The starting design is a 66-residue helical minibinder that lies against a mostly helical surface of the GemA protein. All structures and effects on binding described here are computed predictions, with none measured by experiment.

Target sequence: MRRKPLDPAKVRLVQVARKRLGLTDDDYRNILMRVGGVSSSRDLTAEAFRELMELFAKLGFQSDANRTNLGRRPGFATAGQVAAIRRLWAEYTEGTGTETQLGHWLERTWRVSALRFLPEKDARSAVIILKNMVTRKTRP

Starting binder sequence: SNEAVGMALAISFLMLGAALEAGEEDLDKVFEKAALKVAEETKGFMSDEEAKRFVDSFLNDFENEQ

This is the structural model for those sequences.
Amino acid sequence: MRRKPLDPAKVRLVQVARKRLGLTDDDYRNILMRVGGVSSSRDLTAEAFRELMELFAKLGFQSDANRTNLGRRPGFATAGQVAAIRRLWAEYTEGTGTETQLGHWLERTWRVSALRFLPEKDARSAVIILKNMVTRKTRP
Amino acid sequence: SNEAVGMALAISFLMLGAALEAGEEDLDKVFEKAALKVAEETKGFMSDEEAKRFVDSFLNDFENEQ
């Protein structure tokens, strides 16, 4: 069975969208794998393309209020997971940790540039890891 | 203002994506509608003129992408 490449105009839209969203190459490749199971947008099915564009639209909302209101970001961290990670980061760093430092930790561990791009499974793991880090700091 | 930009991006992505799926070739018309939707959904944070400039910029990026 031969694979039909995605319409070049749709591939072009994906490239413009990733640039407008400011996605790193690693973020983009991770999103492609999670949404379409592919390493290139040319290999997306029409259905996966639609799902990707819906996801890109949700990622375009940049305020925390809009993210909370949009709670539907399939494949990415939920608003609750984002809030938990930020709370645990603040607790672990005793209030001195910055969003920038959190971003560096995320980039090293899951190769994402921001919490809003963290896949849901990785967000679940991040919560668990941060809880353990906090617990170790509080043990005598 | 970042909320207005995010909304404008979302609308542009969805409306162009849908137009391409439908085989629509009159993208100027699609983006005229997108500008009106952006102005409506931003509830005045972005004027009609700002919304038009935003979606025209996006369409230009799309037309020039290689």

The binder presents its first and third helices to GemA. Along the first, Met7, Ala10, Phe13 and Leu14 cover a largely nonpolar patch that includes target Met53, Phe56, Ala57 and Phe61. Binder Leu16 and Leu20 meet target Leu13, and binder Glu21 forms a salt bridge with target Arg50. On the third helix and the tail beyond it, Ser57, Phe58, Asp61, Phe62 and Glu65 follow the target from Ala9 to Arg20, a stretch that mixes hydrophobic and positively charged residues. Each trial tests a substitution against the current lead, the best design so far, beginning with this one.

## Trial 1: Asp61Phe

Grafting Asp61Phe onto the starting design greatly loosens its predicted grip on the target. Binder Asp61 rests against target Val16 and forms a salt bridge with target Arg20, whereas the variant cannot be placed reliably on GemA. Phenylalanine removes the negative charge and adds bulk, and either change could be responsible. The aspartate stays.

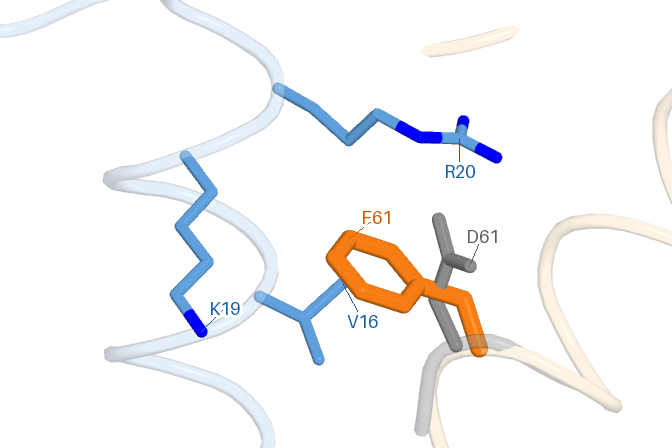
Asp61Phe beside target Val16, Lys19 and Arg20, with the old side chain in gray, the new one in orange and target residues in blue. Each close-up shows one of several predicted models, with close polar atoms joined by dashes; the description keeps to bonds found in a majority of the models.

## Trial 2: Phe58His

Compared with the current lead, Phe58His is predicted to bind far worse. The phenylalanine lies against target Leu13, Val16 and Arg20, and with histidine there is no dependable model of the complex. Histidine keeps a ring but introduces polar nitrogens, which may be poorly accommodated beside leucine and valine. The substitution is set aside.

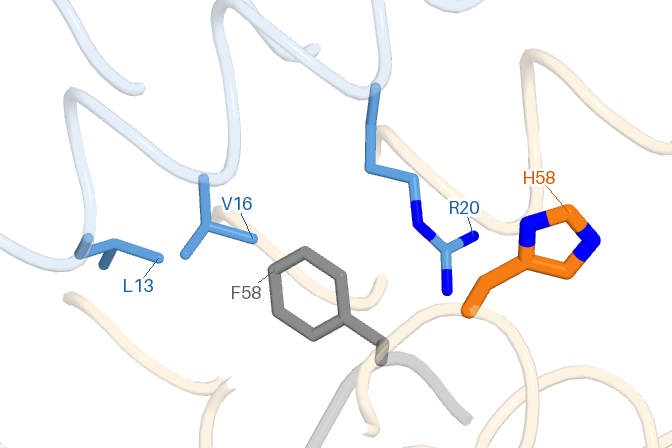
Phe58His, with the variant laid onto the earlier design's pose, beside target Leu13, Val16 and Arg20.

## Trial 3: Gly6Ser

On this prediction, Gly6Ser would make binding weaker. Gly6, in the binder's first helix, only grazes target Gly60 and Phe61. Serine hydrogen-bonds to the backbone of the former and packs against the latter. These added contacts do not explain the decline, and they show that a new hydrogen bond need not improve a design. Glycine is kept.

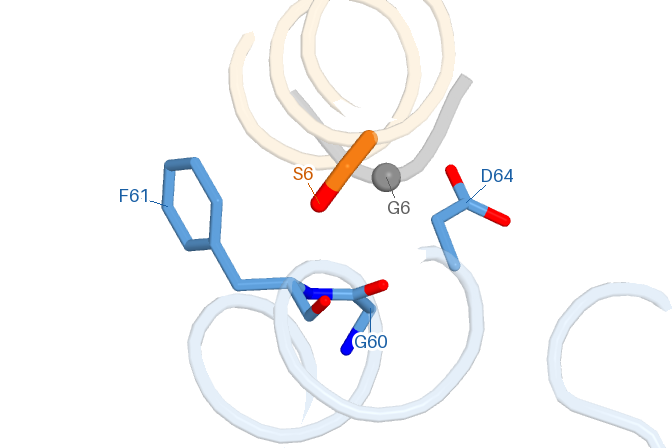
Gly6Ser beside target Gly60, Phe61 and Asp64.

## Trial 4: Ser57Tyr

Once Ser57Tyr is in place, the binder is expected to hold the target more loosely. Serine hydrogen-bonds to target Arg20, while tyrosine only brushes that residue, and the binder shifts on the target. Both side chains carry a hydroxyl, but tyrosine probably holds it too far out to serve the same purpose. The current lead stands.

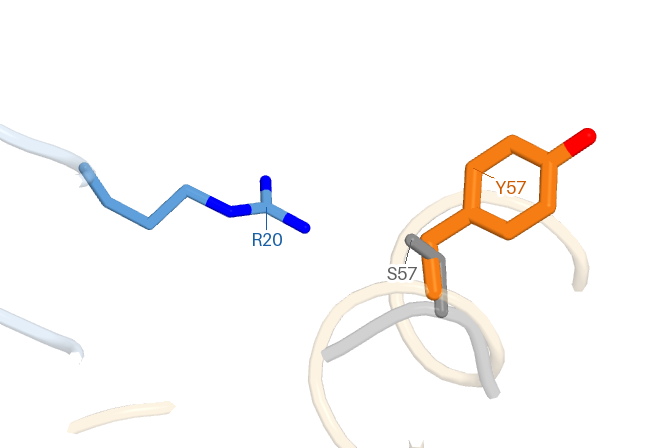
Ser57Tyr beside target Arg20.

## Trial 5: Phe62Ile

Introducing Phe62Ile into the current lead sharply loosens its modelled grip. Phe62, late in the binder's third helix, packs against target Ala9, Arg12 and Leu13 and makes a backbone hydrogen bond with that arginine. The isoleucine variant finds no convincing position, which suggests that hydrophobicity alone is insufficient here and that shape matters. Phenylalanine remains.

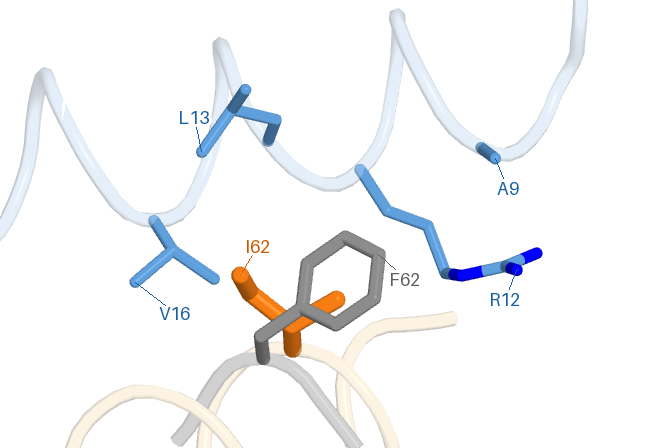
Phe62Ile beside target Ala9, Arg12, Leu13 and Val16.

## Trial 6: Glu65Arg

Set against the current lead, Glu65Arg gives far worse predicted binding. The glutamate lies along target Arg12, Gln15 and Val16, with a backbone hydrogen bond to Arg12 and a salt bridge to target Lys19. With arginine, the binder's placement becomes uncertain. Repulsion is a plausible cause, since the new positive charge would sit near two others on the target. The variant is dropped.

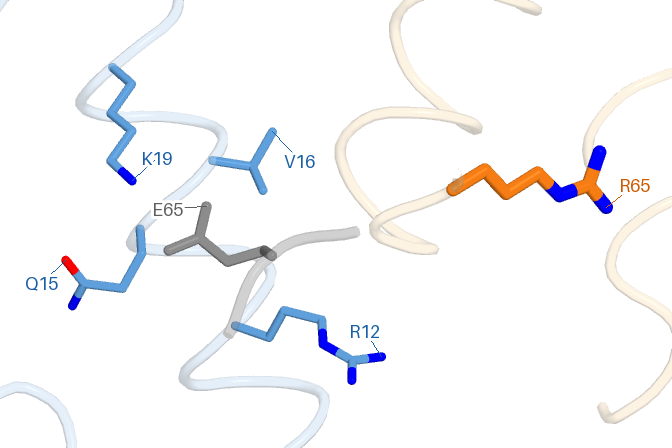
Glu65Arg, with the variant laid onto the earlier design's pose, beside target Arg12, Gln15, Val16 and Lys19.

## Trial 7: Phe58Val

As modelled, Phe58Val would make little difference to binding. Valine gives up the ring's packing against target Leu13 and Val16 and scarcely reaches target Arg20. Read alongside Phe58His, this suggests that the large ring is dispensable and that histidine's difficulty lies in its polarity. With no clear gain, the current lead keeps Phe58.

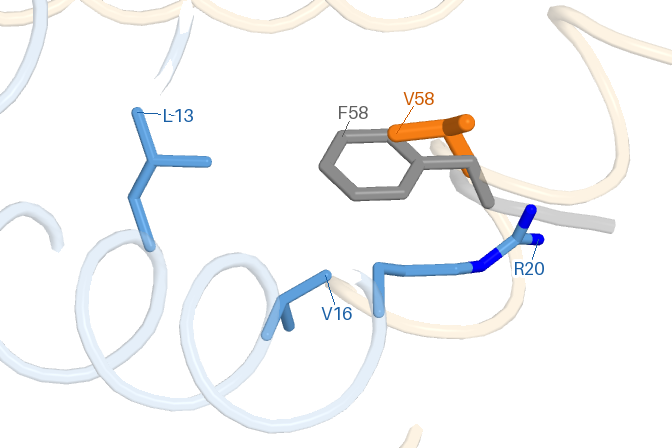
Phe58Val beside target Leu13, Val16 and Arg20.

## Trial 8: Phe45Met

With Phe45Met in place, the binder is predicted to hold the target more tightly. Position 45 lies in a binder loop, where neither residue makes lasting contact with GemA, so the contacts do not explain the gain. The flexible methionine might suit the binder's own fold better. This variant becomes the current lead.

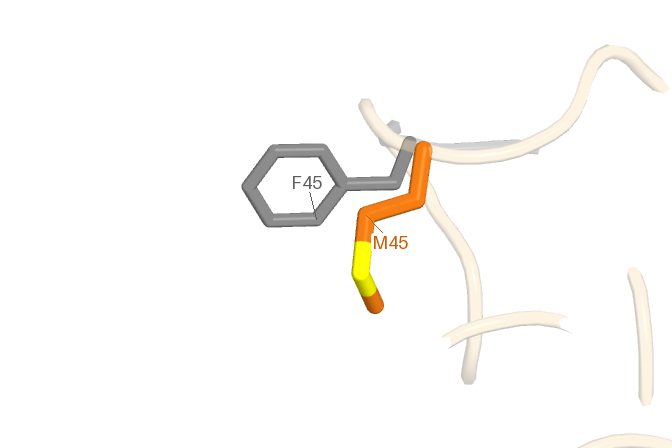
Phe45Met, with no target residue close enough to be drawn.

## Trial 9: Leu59Arg

Grafting Leu59Arg onto the current lead improves its predicted grip. Although position 59 belongs to the third helix, neither side chain steadily engages the target, and neighbouring binder Phe58 loses its packing against target Arg20. The contacts again offer no explanation, though a charged residue may be preferable if this position is exposed to water. Leu59Arg is carried forward with Phe45Met.

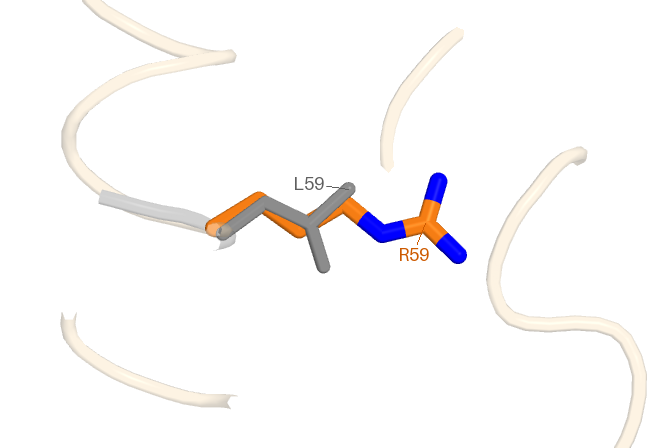
Leu59Arg, with no target residue near enough to appear.

## Trial 10: Leu14Trp

Relative to the current lead, Leu14Trp is computed to bind worse. Leucine, in the first helix, touches target Glu54 and Ala57. Tryptophan retains only the Glu54 contact, although binder Asn2 gains a backbone hydrogen bond with target Ser63. The indole ring may be too large to settle where leucine fits, and leucine is retained.

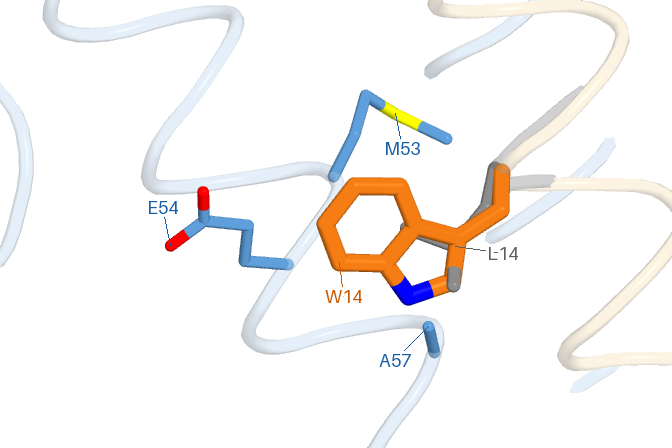
Leu14Trp beside target Met53, Glu54 and Ala57.

## Trial 11: Phe13Gly

On this prediction, Phe13Gly would leave binding about the same. Binder Phe13 sits among target Ala17, Leu21, Met53 and Phe56, while glycine makes only glancing contact with target Leu13 and Met53. Binder Leu9 gains packing against target Leu21, which may partly compensate. The ring apparently contributes less than its contacts imply, but removing it brings no advantage, so the current lead is unchanged.

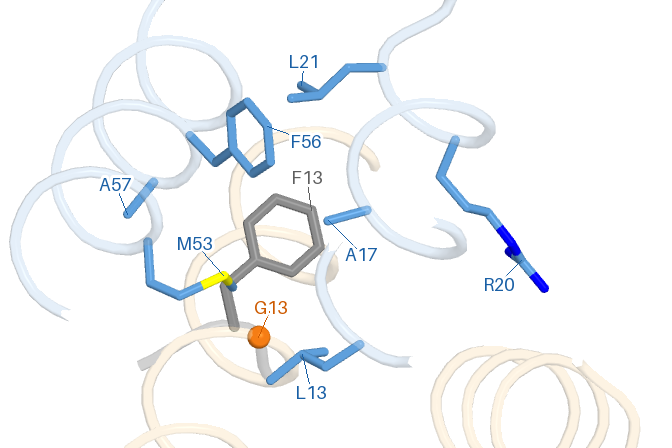
Phe13Gly among target Leu13, Ala17, Leu21, Met53 and Phe56.

## Trial 12: Leu20Met

Once Leu20Met is made, the binder is expected to hold the target far more loosely. Both side chains reach from the first helix to target Ala9, Lys10 and Leu13, so the contacts do not account for this large loss. Branched leucine may fit the surface more closely than the longer, more mobile methionine. Leucine stays.

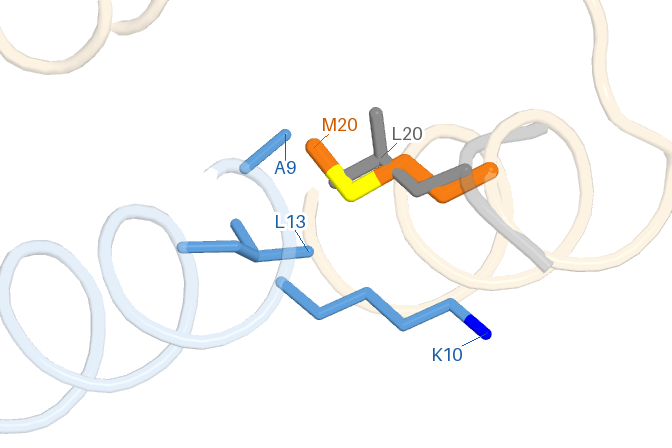
Leu20Met, with the old binder laid onto the new pose, beside target Ala9, Lys10 and Leu13.

## Trial 13: Phe62Asp

Placing Phe62Asp in the current lead greatly weakens its predicted grip. The ring that covers target Ala9, Arg12 and Leu13 is gone, and no trustworthy binding arrangement emerges. Aspartate could in principle pair with the arginine, but a short, charged side chain is probably a poor match for the nonpolar surface beside it. The substitution is discarded.

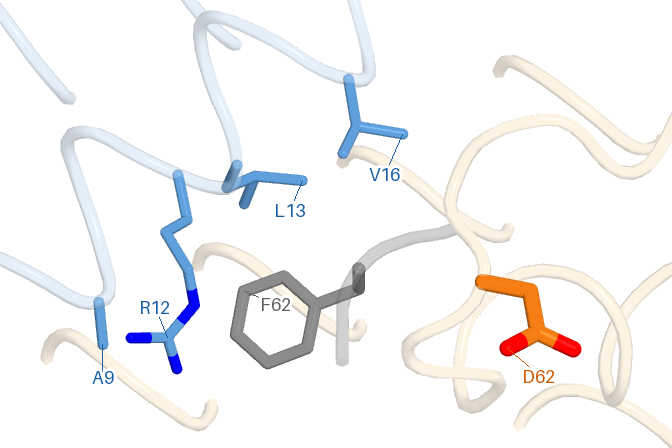
Phe62Asp, with the variant laid onto the earlier design's pose, beside target Ala9, Arg12, Leu13 and Val16.

## Trial 14: Phe13Ile

Compared with the current lead, Phe13Ile is predicted to bind better. Isoleucine keeps the contacts with target Ala17, Met53 and Phe56, leaving target Leu21 to binder Leu9. Binder Ala10 also gains contact with target Gly60, while binder Leu14 loses target Glu54. Since glycine only matches phenylalanine, an intermediate size may be best, filling the hydrophobic patch while letting the helix settle. Phe13Ile joins the current lead.

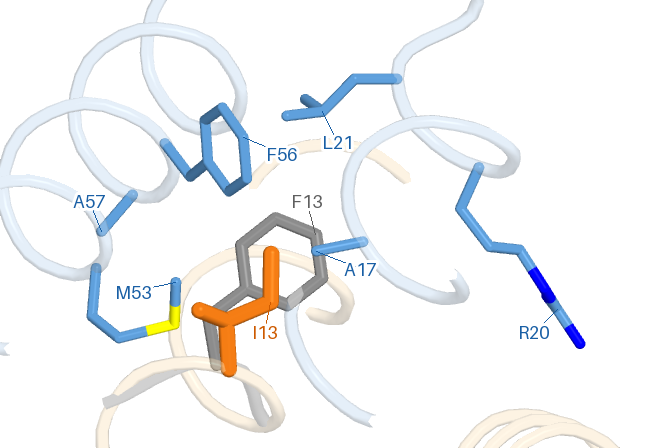
Phe13Ile among target Ala17, Leu21, Met53 and Phe56.

## Trial 15: Glu65Ile

By this calculation, Glu65Ile would make binding essentially no different. Isoleucine preserves the packing against target Arg12, Gln15 and Val16. It cannot form the salt bridge with target Lys19, but binder Asp61 takes up that partner. Together with Glu65Arg, this suggests that the position tolerates losing its charge much better than reversing it. Glutamate is kept.

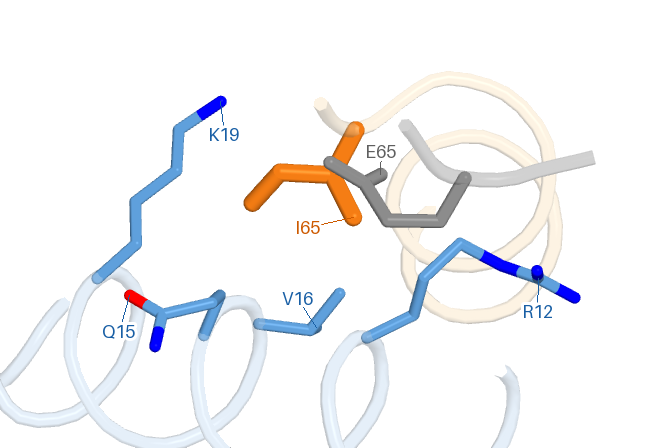
Glu65Ile beside target Arg12, Gln15, Val16 and Lys19.

## Trial 16: Phe62Ala

With Phe62Ala installed, the modelled binder holds the target more loosely. Alanine retains the backbone hydrogen bond with target Arg12 but loses the ring's packing against target Ala9, Arg12 and Leu13. The penalty is milder than those seen earlier for isoleucine and aspartate, perhaps because alanine adds neither branching nor charge. The current lead keeps its phenylalanine.

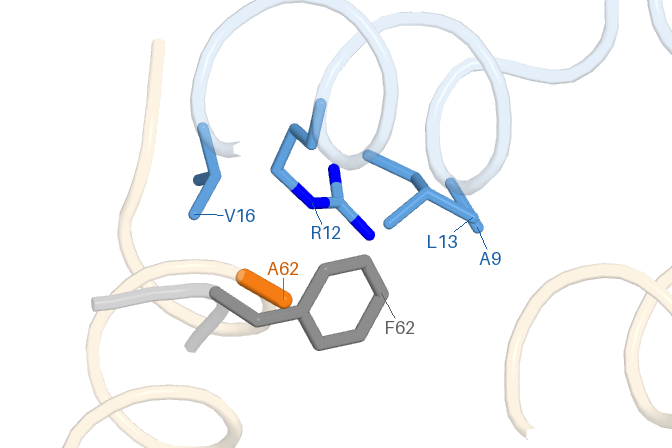
Phe62Ala beside target Ala9, Arg12, Leu13 and Val16.

## Trial 17: Ala10Gly

Grafting Ala10Gly onto the current lead leaves its predicted grip about the same. Alanine nestles against target Ala57, Gly60 and Phe61, whereas glycine only skims Ala57 and Phe61. Binder Leu14, a helical turn away, gains contacts with target Glu54 and Phe61 that may offset the missing methyl group. The substitution is not carried forward.

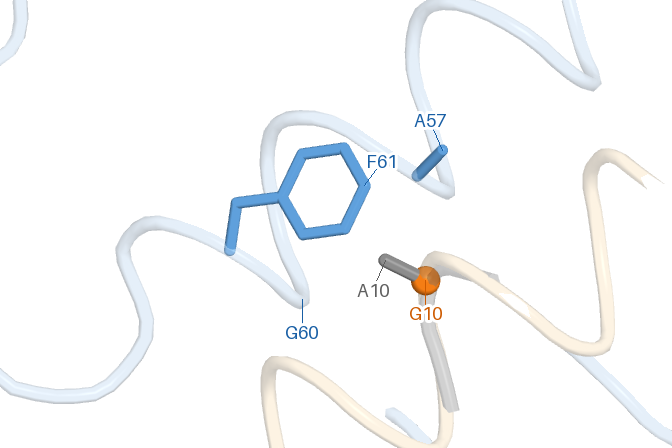
Ala10Gly beside target Ala57, Gly60 and Phe61.

## Trial 18: Glu3Thr

Against the current lead, Glu3Thr is roughly equivalent in predicted binding. The glutamate, near the start of the first helix, lightly touches the target loop at Ser63 and Ala65, and threonine grazes only Ser63. Such marginal contact probably leaves little to gain or lose. The current lead stands.

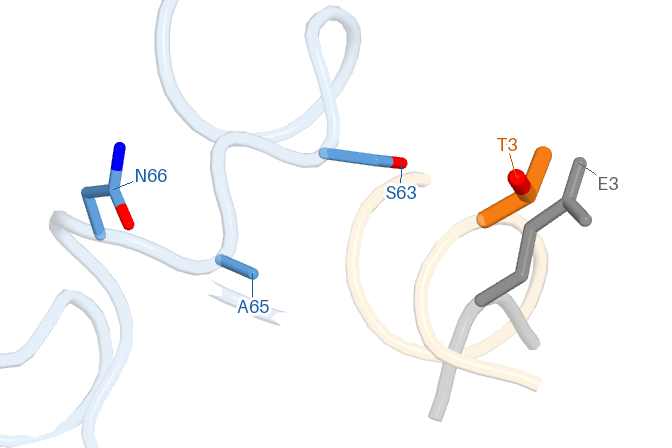
Glu3Thr beside target Ser63, Ala65 and Asn66.

## The resulting design and what GemA asks of a binder

The best design of the series is Phe13Ile + Phe45Met + Leu59Arg. It is predicted to bind far better than the starting design, and its interface is modelled with confidence.

Final binder sequence: SNEAVGMALAISILMLGAALEAGEEDLDKVFEKAALKVAEETKGMMSDEEAKRFVDSFRNDFENEQ

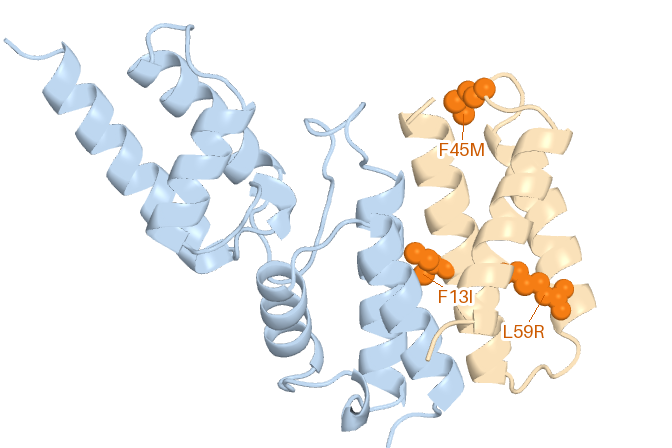
The whole final complex, with the target in pale blue, the binder in pale orange and side chains that differ from the start as orange spheres.

The predictions favor closely fitted hydrophobic side chains around target Ala9 and Leu13, supplied by leucine at binder position 20 and phenylalanine at 62. Over target Ala17, Met53 and Phe56 they favor a medium-sized hydrophobic residue, isoleucine, at binder position 13, with leucine beside it at 14. Target Arg20 is best served by small polar and acidic partners, binder Ser57 and Asp61. Binder Met7, Leu9, Ile11 and Leu16 add nonpolar packing, and Glu21 pairs with target Arg50, though these positions are untested.

Other binder positions allow more freedom: 58 accepts phenylalanine or valine, 65 glutamate or isoleucine, 10 alanine or glycine, and 3 glutamate or threonine. Away from the interface, the predictions prefer Met45 and Arg59 in the binder. They disfavor bulky aromatics at 14, 57 and 61, serine at 6, methionine at 20, histidine at 58, a positive charge at 65, and every tested replacement of the ring at 62.